# A nanobody against a bacterial DUF1971 protein

The starting design is a nanobody of 124 residues, set against a bacterial DUF1971 domain-containing protein.

Target sequence: MKILPLNVTAYKQTPVFTENTIPAGMLHHHTTKKDSWGKICVQSGQLRYHILTDPSEEHVITPDNPGIIEPQTPHKVESMGSVEFFVEFYH

Starting design: DVQLVESGGGLVQPGGSLRLSCAASGFTSSIDNMGWFRQAPGKEREFIGAIDLDTGYRYYAVSEKGRFTISRDNSKNTLYLQMNSLRPEDTAVYYCAATNLEYLNDRAQFYQYWGQGTLVTVSS

Structure prediction before any mutation:
């Protein structure tokens, strides 16, 4: 999993989601836009983050370990119990 | 701001087909996803399906898969809902909705813009 580039700036943030409100697109498959980075920010609990590339990657996202989504990268998440999180987008 | 206007509703017989239209105007470049919902009398608003305007990826409610198809005409900022094999239980007000949330969503609370709705009545 890459780190967020130093030269990108936040431009958009999702609402806070819980295990009961995760968007269908995040549970199944979503691909980030060209030139857009995502940062998965868990406020409480934990989330399994899948990078659906070849080879695929799996990461556990926690308050201390944010997820980084590269541009044009297919991904999905699943809850690991109760969770509160949001995604911040950078360009 | 974004304005959404649905059209194409009406009376149709069971087994029939109908195509609904949603014309979008205003600052439509700020919209990431559009969807269709419906509300029958005395019921909560129900998700039908949505489309990602950037990729064209479509997501449908499991119960509606195979009968309803979402399409669009980017040159006219118009979203369509093709409804086939209609049944009396499909009778509802149909709403077009839009959101600036990048993830496709089946929950009405995440949509910021709504049309006024178009009535579809399925009856003999």
């Amino acid at each position: 999993m890459k780190i967020l580039p130093l030269n990108v700036t936040a431009y958009k943030q999702t609402p806070v989601f819980t295990e009961n409100t995760i968007p269908a697109g995040m549970l199944h498959h979503h691909t980030t836009k060209k030139d857009s980075w995502g940062k998965i920010c868990v406020q409480s609990g934990q989330l399994r983050y899948h990078i659906l590339t070849d080879p695929s990657e799996e990461h556990v996202i926690t308050p201390d370990n944010p997820g980084i989504i590269e541009p044009q990268t297919p991904h999905k998440v699943e809850s690991m119990g109760s969770v509160e999180f949001f995604v911040e987008f950078y360009h | 701001d974004v304005q959404l206007v649905e059209s194409g509703g009406g009376l149709v017989q069971p087994g029939g087909s109908l195509r609904l239209s949603c014309a979008a105007s205003g600052f439509t470049s700020s919209i990431d996803n559009m969807g269709w919902f419906r509300q029958a009398p005395g019921k909560e608003r129900e998700f039908i399906g949505a489309i990602d305007l950037d990729t064209g990826y479509r997501y449908y409610a499991v119960s509606e898969k195979g009968r309803f198809t979402i399409s669009r005409d980017n040159s006219k900022n118009t979203l369509y809902l093709q409804m086939n094999s209609l049944r009396p239980e499909d009778t509802a007000v149909y709403y077009c909705a839009a959101t600036n949330l990048e993830y496709l969503n089946d929950r009405a609370q995440f949509y910021q813009y709504w049309g006024q709705g178009t009535l579809v009545t399925v009856s003999s």

All structures and binding effects described here are computed predictions, and none is a measurement. Residues are numbered sequentially along each chain, not by an antibody scheme.

The binder meets the target mainly through its third complementarity-determining region, CDR3. Its Tyr103 lies among target Thr14, Pro23, Met26, His30, Val87 and Phe89, and hydrogen bonds to target His75. Binder Leu101 and Phe110 cover the target loop bearing Pro15 and Phe17. Binder Glu102 forms a salt bridge with target Lys12, while Asp32 of CDR1 pairs with both that lysine and target Lys33. CDR2 touches target Ala24, His28 and Lys33.

Every edit is made in the binder, and each design is compared with its parent, the best design up to that point.

## 1. Phenylalanine 110 to tryptophan

Given the edit of phenylalanine 110 to tryptophan, the model expects essentially unaltered binding. Either ring at this CDR3 position rests against target Pro15, Phe17 and Thr21, so the larger indole finds no new partner. Elsewhere, binder Tyr103 loses touch with target Thr14. The parent is kept.

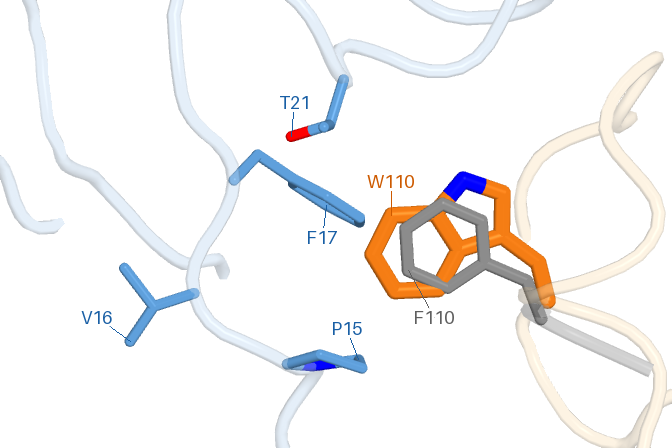
Phenylalanine 110 to tryptophan, with the old side chain in gray, the new one in orange, and target Pro15, Val16, Phe17 and Thr21 in blue. In every panel, a dashed line is a polar contact in that particular model; a bond that most other predictions lack is treated as absent in the text.

## 2. Leucine 101 to phenylalanine and leucine 104 to asparagine

Changing leucine 101 to phenylalanine and leucine 104 to asparagine probably impairs binding. In the parent's CDR3, Leu101 lies against target Thr14, Pro15 and Phe17, and Leu104 shares a backbone hydrogen bond with target Gly25. The edited binder cannot be placed reliably, so its contacts offer no explanation and neither edit can be singled out. Both are dropped.

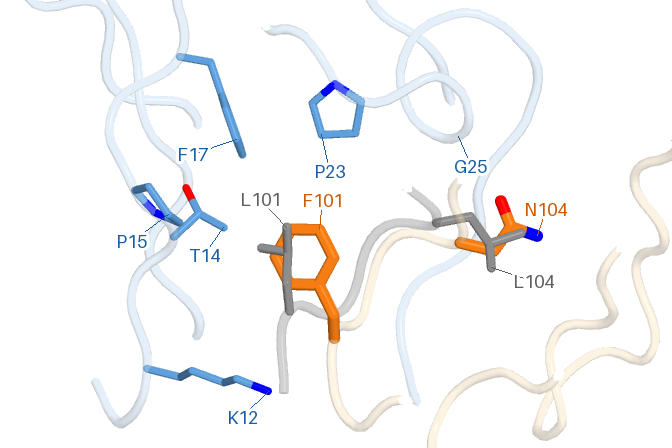
Leucine 101 to phenylalanine and leucine 104 to asparagine, near target Thr14, Pro15, Phe17 and Gly25.

## 3. Asparagine 105 to threonine

For the binder, asparagine 105 to threonine is predicted to mean far better binding. Both CDR3 side chains touch target Pro23. Binder Tyr59 loses contact with target His28, and binder Tyr103 with target Thr14 and Val87, so the contacts do not explain the gain. The branched threonine may steady the loop, though this is conjecture. This design becomes the parent.

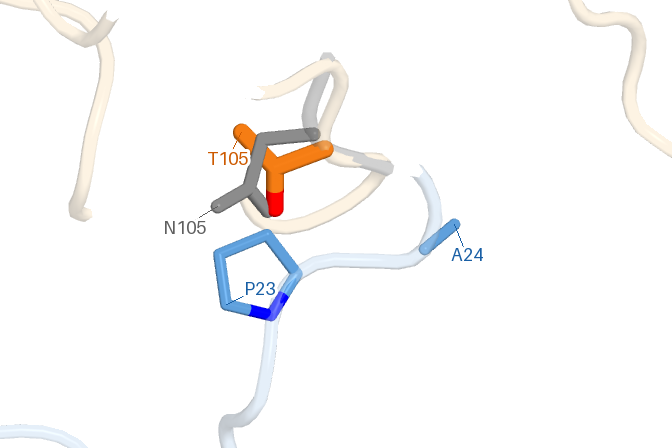
Asparagine 105 to threonine, beside target Pro23 and Ala24.

## 4. Tyrosine 59 to isoleucine

With tyrosine 59 changed to isoleucine, binding is expected to stay about the same. The CDR2 tyrosine leans on Ala24 in a target helix, which isoleucine only grazes, while binder Glu102 gains contact with target Lys33. The ring's contact with the alanine seems to contribute little. The parent stands.

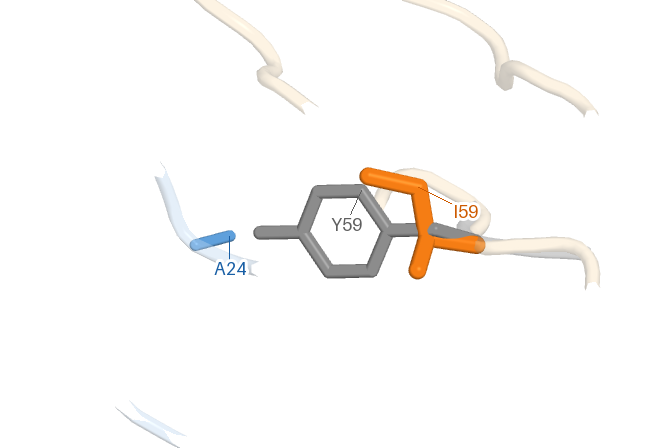
Tyrosine 59 to isoleucine, beside target Ala24.

## 5. Glutamate 102 to tryptophan

Glutamate 102 to tryptophan probably impairs binding severely. This CDR3 glutamate forms a salt bridge with target Lys12 and touches target Phe89, both on strands. No dependable arrangement emerges with tryptophan, which plausibly suffers from bringing bulk and no negative charge to a site beside a lysine. Glutamate stays.

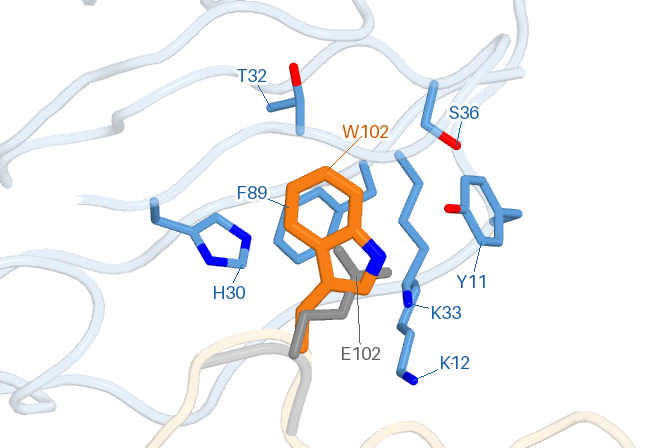
Glutamate 102 to tryptophan, among target residues including Lys12, Lys33 and Phe89.

## 6. Glutamate 102 to arginine and tyrosine 103 to asparagine

Glutamate 102 to arginine and tyrosine 103 to asparagine together are predicted to make the nanobody bind far worse. The first puts a positive charge where the parent pairs with target Lys12. The second removes the ring that meets target Pro23, Met26, His30 and Phe89. Either could be costly, but the binder's position is now uncertain and their effects cannot be separated. Neither is kept.

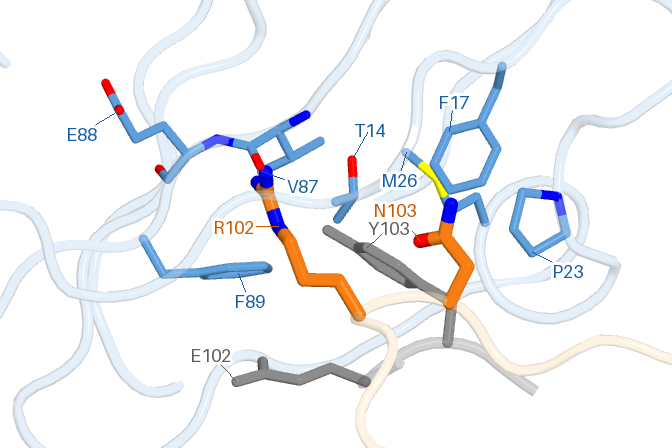
Glutamate 102 to arginine and tyrosine 103 to asparagine, superimposed on the parent's pose near target Pro23, Met26, Val87 and Phe89.

## 7. Glutamate 102 to aspartate

Given glutamate 102 to aspartate, the model expects little change in binding. The shorter acid preserves both the salt bridge to target Lys12 and the contact with target Phe89. This suggests that charge matters more here than exact reach. The parent continues with glutamate.

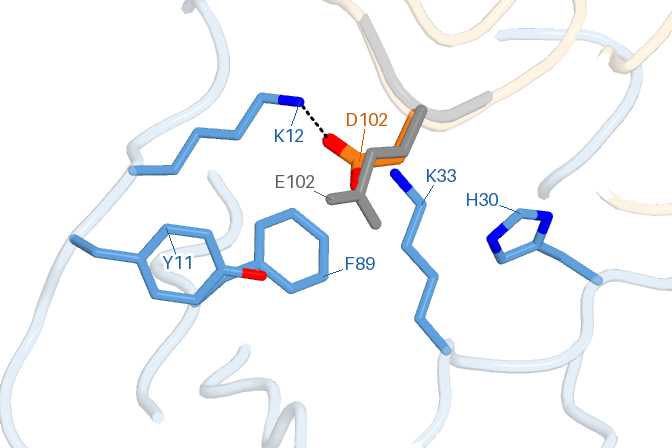
Glutamate 102 to aspartate, near target Lys12, Lys33 and Phe89.

## 8. Aspartate 32 to tryptophan

Aspartate 32 to tryptophan is expected to weaken binding greatly. The CDR1 aspartate pairs with target Lys12 and Lys33, whereas tryptophan merely lies against Lys33. Binder Tyr103 regains contact with target Val87, but this apparently cannot make up for the lost salt bridges. Aspartate is retained.

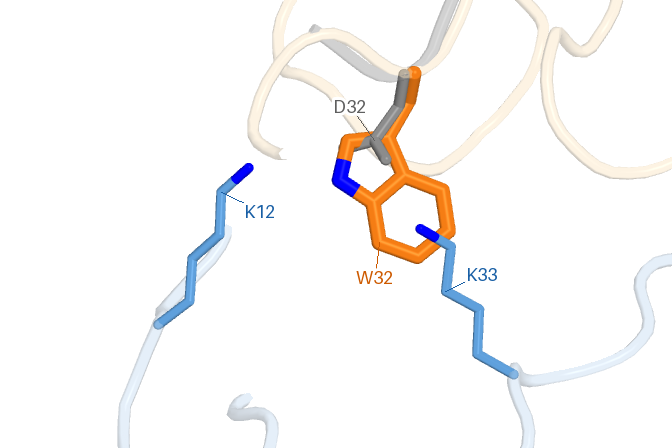
Aspartate 32 to tryptophan, beside target Lys12 and Lys33.

## 9. Tyrosine 103 to lysine

The prediction for the binder is that tyrosine 103 to lysine makes it bind far worse. The parent's ring sits among target Pro23, Met26, His30 and Phe89. A flexible, charged side chain is likely a poor match for these largely nonpolar surroundings, although the new complex is too uncertain to show where the lysine goes. The edit is discarded.

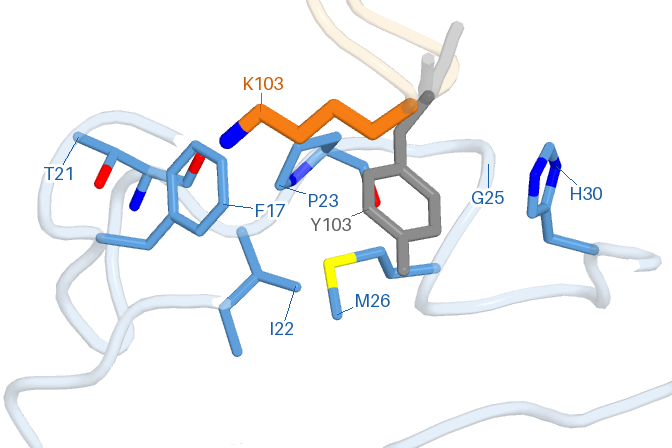
Tyrosine 103 to lysine, superimposed on the parent's pose near target Phe17, Pro23, Met26 and His30.

## 10. Aspartate 52 to arginine

Given aspartate 52 to arginine, the model expects improved binding. The short CDR2 aspartate scarcely reaches target His30. Arginine hydrogen bonds to that histidine and to the backbone of target Thr31, and binder Tyr103 picks up target Val87. Arginine's length and hydrogen bond donors appear to suit this target strand. The design, carrying Arg52 and Thr105, becomes the parent.

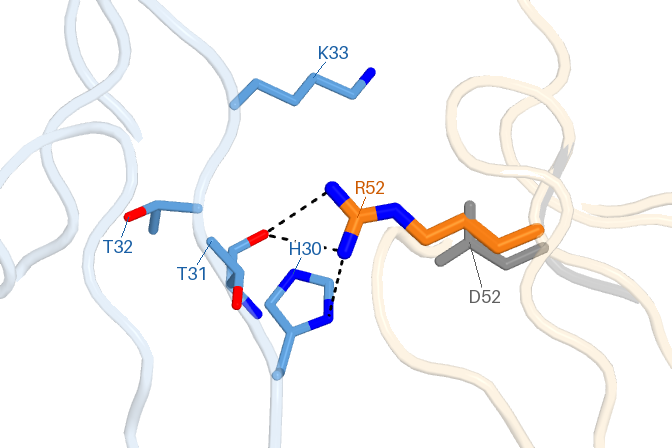
Aspartate 52 to arginine, alongside target His30, Thr31, Thr32 and Lys33.

## 11. Phenylalanine 110 to tryptophan on the current parent

On this parent, phenylalanine 110 to tryptophan probably impairs binding. The indole still covers target Pro15 and Phe17, but trades close packing against target Thr21 for a hydrogen bond to its backbone. That trade may be unfavorable. The same edit is neutral in design 1, so its effect seems to depend on the rest of the binder. Phenylalanine stays.

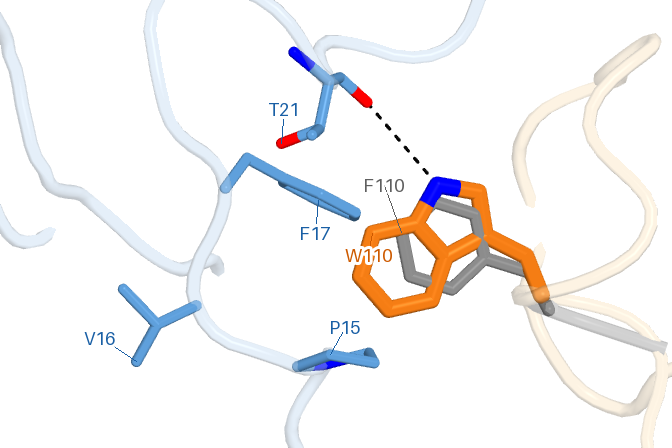
Phenylalanine 110 to tryptophan, against target Pro15, Val16, Phe17 and Thr21.

## 12. Tyrosine 59 to arginine and tyrosine 103 to valine

Tyrosine 59 to arginine with tyrosine 103 to valine is predicted to make the nanobody bind far worse. Arginine preserves the contact with target Ala24. Valine touches target Pro23, Gly25, Met26 and His30, but lacks tyrosine's contacts with Thr14, Val87 and Phe89 and its hydrogen bond to His75. Binder Leu104 also loses a backbone hydrogen bond to target Ala24, while binder Asp32, Arg52 and Glu102 gain contacts. Valine's short reach is a plausible cause, but is not tested alone. The parent is kept.

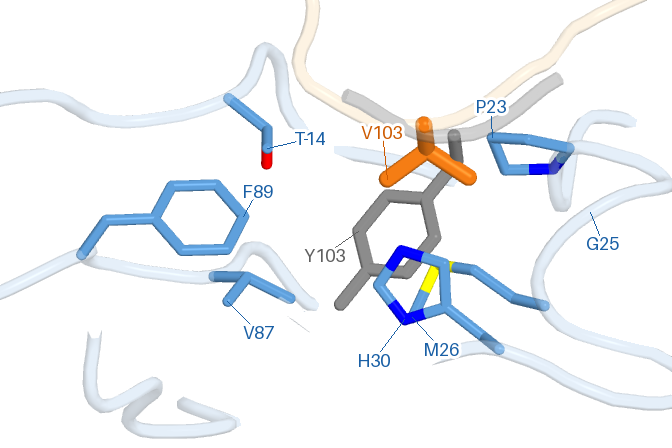
Tyrosine 103 to valine, with target residues including Pro23, Met26, His30, Val87 and Phe89.

## 13. Aspartate 106 to glutamate and arginine 107 to phenylalanine

With aspartate 106 changed to glutamate and arginine 107 to phenylalanine, the model expects stronger binding. In CDR3, Asp106 has no lasting contact with the target, while the longer glutamate hydrogen bonds to the backbone of target Ala24. Phenylalanine keeps arginine's contact with target Thr21 but gives up its hydrogen bond to the backbone of target Asn20.

Elsewhere, binder Tyr59 regains target His28, and binder Leu104 loses its backbone bond to target Ala24. The gain may come from either edit or both, and both pass into the new parent.

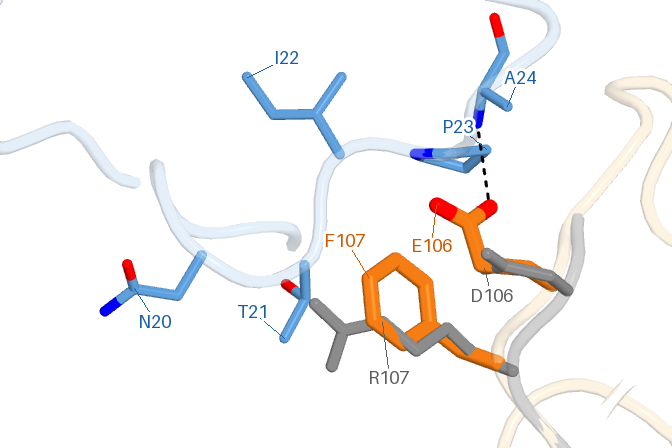
Aspartate 106 to glutamate and arginine 107 to phenylalanine, along the target segment from Asn20 to Ala24.

## 14. Tyrosine 103 to phenylalanine

Tyrosine 103 to phenylalanine probably weakens binding. The ring keeps its packing partners and adds target Phe17, but without a hydroxyl it cannot hydrogen bond to target His75. Binder Arg52 also loses its bond to target His30, and binder Tyr59 its contact with target His28. The hydroxyl seems to matter, perhaps by helping to orient the binder. Tyrosine is retained.

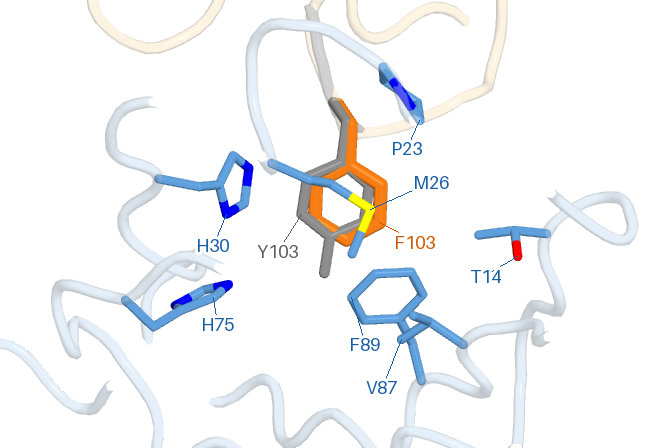
Tyrosine 103 to phenylalanine, among target residues including Met26, His30, His75 and Phe89.

## 15. Glutamate 102 to glutamine

For the binder, glutamate 102 to glutamine means worse predicted binding. Glutamine hydrogen bonds to target Tyr11 and touches target Lys33 and Phe89, but the salt bridge to target Lys12 is gone. Binder Tyr57 and Tyr59 also part from target His29 and His28, respectively. Since the amide is nearly the size of the acid, the comparison points to charge, in agreement with the tolerated aspartate of design 7. The parent stands.

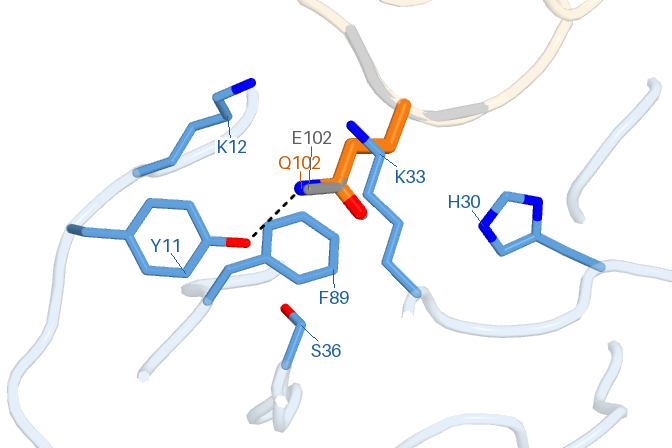
Glutamate 102 to glutamine, near target Tyr11, Lys12, Lys33 and Phe89.

## 16. Tyrosine 103 to leucine

Given tyrosine 103 to leucine, the model expects diminished binding. Leucine meets target Phe17, Pro23, Met26 and His30, but misses Thr14, His75, Val87 and Phe89. In CDR2, Arg52 loses its hydrogen bond to target His30, and Tyr57 and Tyr59 lose their histidine contacts. Nonpolar character alone apparently cannot replace tyrosine's length and polar tip. The edit is dropped.

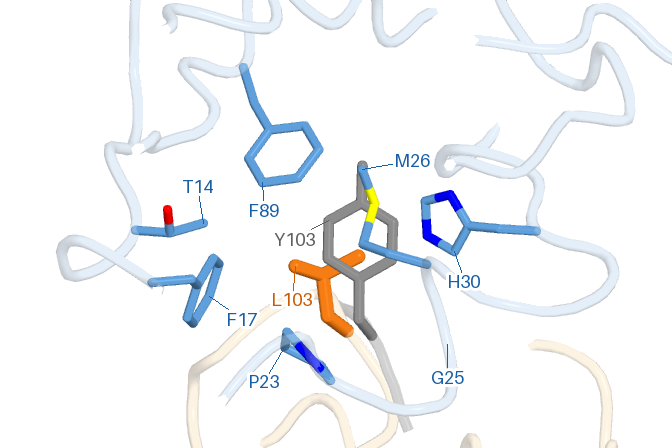
Tyrosine 103 to leucine, with target residues including Phe17, Pro23, Met26 and His30.

## 17. Arginine 52 to glutamate and glutamate 102 to tryptophan

Arginine 52 to glutamate with glutamate 102 to tryptophan probably impairs binding severely. Binder Glu52 still hydrogen bonds to target His30, but not to the Thr31 backbone. Tryptophan lies against target Thr32, Lys33 and Phe89 and forfeits the salt bridge to Lys12. A new salt bridge from binder Asp54 to target Lys33 does not rescue the design. The tryptophan alone is very damaging in design 5, so it could account for the result, leaving the share of Glu52 unknown. Neither edit is kept.

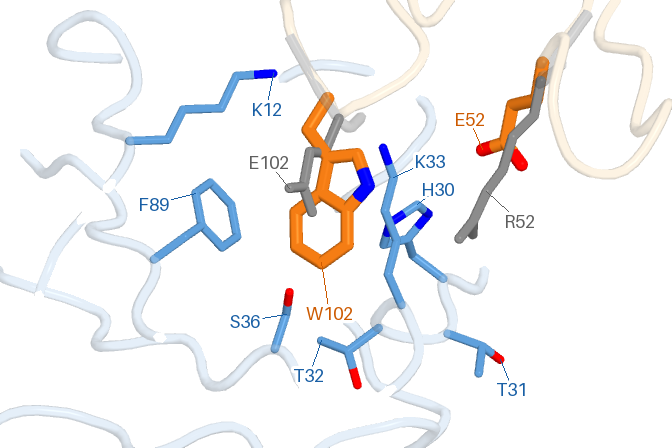
Arginine 52 to glutamate and glutamate 102 to tryptophan, near target Lys12, His30, Thr31, Lys33 and Phe89.

## 18. Tyrosine 103 to glycine and phenylalanine 110 to tyrosine

Tyrosine 103 to glycine and phenylalanine 110 to tyrosine are together predicted to make the nanobody bind far worse. Glycine removes the side chain that reaches target Met26, His75 and Phe89, while the other edit adds a hydroxyl to the ring covering target Pro15 and Phe17. The model settles on no trustworthy placement. Other edits at position 103 cast suspicion on glycine without clearing Tyr110. The parent is unchanged.

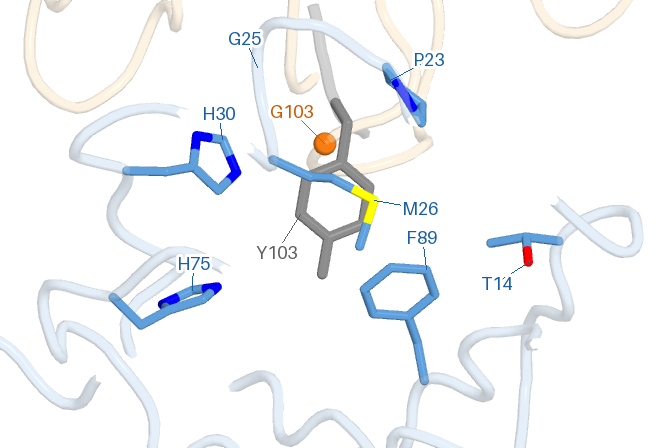
Tyrosine 103 to glycine, with target residues including Pro23, Met26, His30, His75 and Phe89.

## 19. Phenylalanine 110 to lysine

Given phenylalanine 110 to lysine, the model expects greatly diminished binding. The parent's ring covers target Pro15, Phe17 and Thr21, a mostly nonpolar patch that presumably offers little to a charged side chain. The new complex is too uncertain for its contacts to be read. Phenylalanine stays.

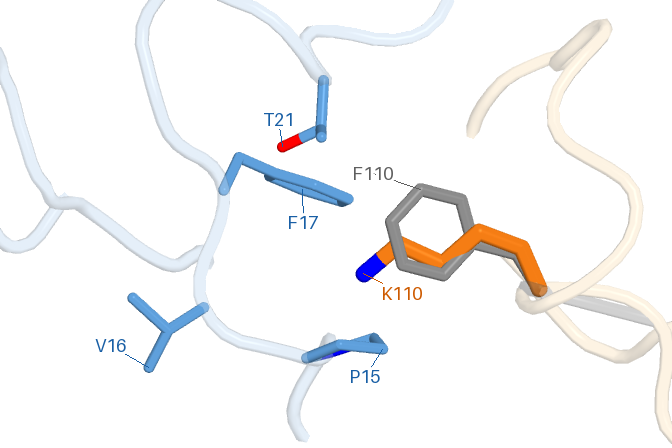
Phenylalanine 110 to lysine, superimposed on the parent's pose beside target Pro15, Val16, Phe17 and Thr21.

## The best design and what the target favors

The best design overall is design 13, which is predicted to bind far better than the starting nanobody and has a confidently modelled interface. It carries aspartate 52 to arginine, asparagine 105 to threonine, aspartate 106 to glutamate and arginine 107 to phenylalanine.

Final design: DVQLVESGGGLVQPGGSLRLSCAASGFTSSIDNMGWFRQAPGKEREFIGAIRLDTGYRYYAVSEKGRFTISRDNSKNTLYLQMNSLRPEDTAVYYCAATNLEYLTEFAQFYQYWGQGTLVTVSS

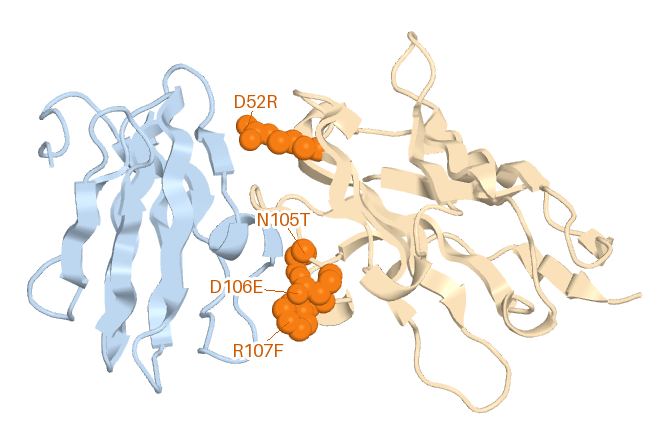
The whole final complex, with the target in pale blue, the binder in pale orange and the side chains that differ from the start as orange spheres.

The predictions favor a binder that joins aromatic packing to acidic partners for the target's lysines. Binder position 103 calls for tyrosine, whose ring lies among target Pro23, Met26, His30, Val87 and Phe89 while its hydroxyl reaches His75. Position 110 suits phenylalanine over target Pro15 and Phe17. Positions 32 and 102 favor negative charge facing target Lys12 and Lys33, with either acid serving at 102.

Around this core, the predictions favor threonine at binder position 105, for reasons the contacts leave open, and arginine at 52 to reach target His30 and Thr31. Binder Glu106 and Phe107 are supported only as a pair, and position 59 tolerates isoleucine.

The modelled results argue against removing either core acid, replacing binder Tyr103 even with phenylalanine, putting lysine or tryptophan at 110, or combining Phe101 with Asn104.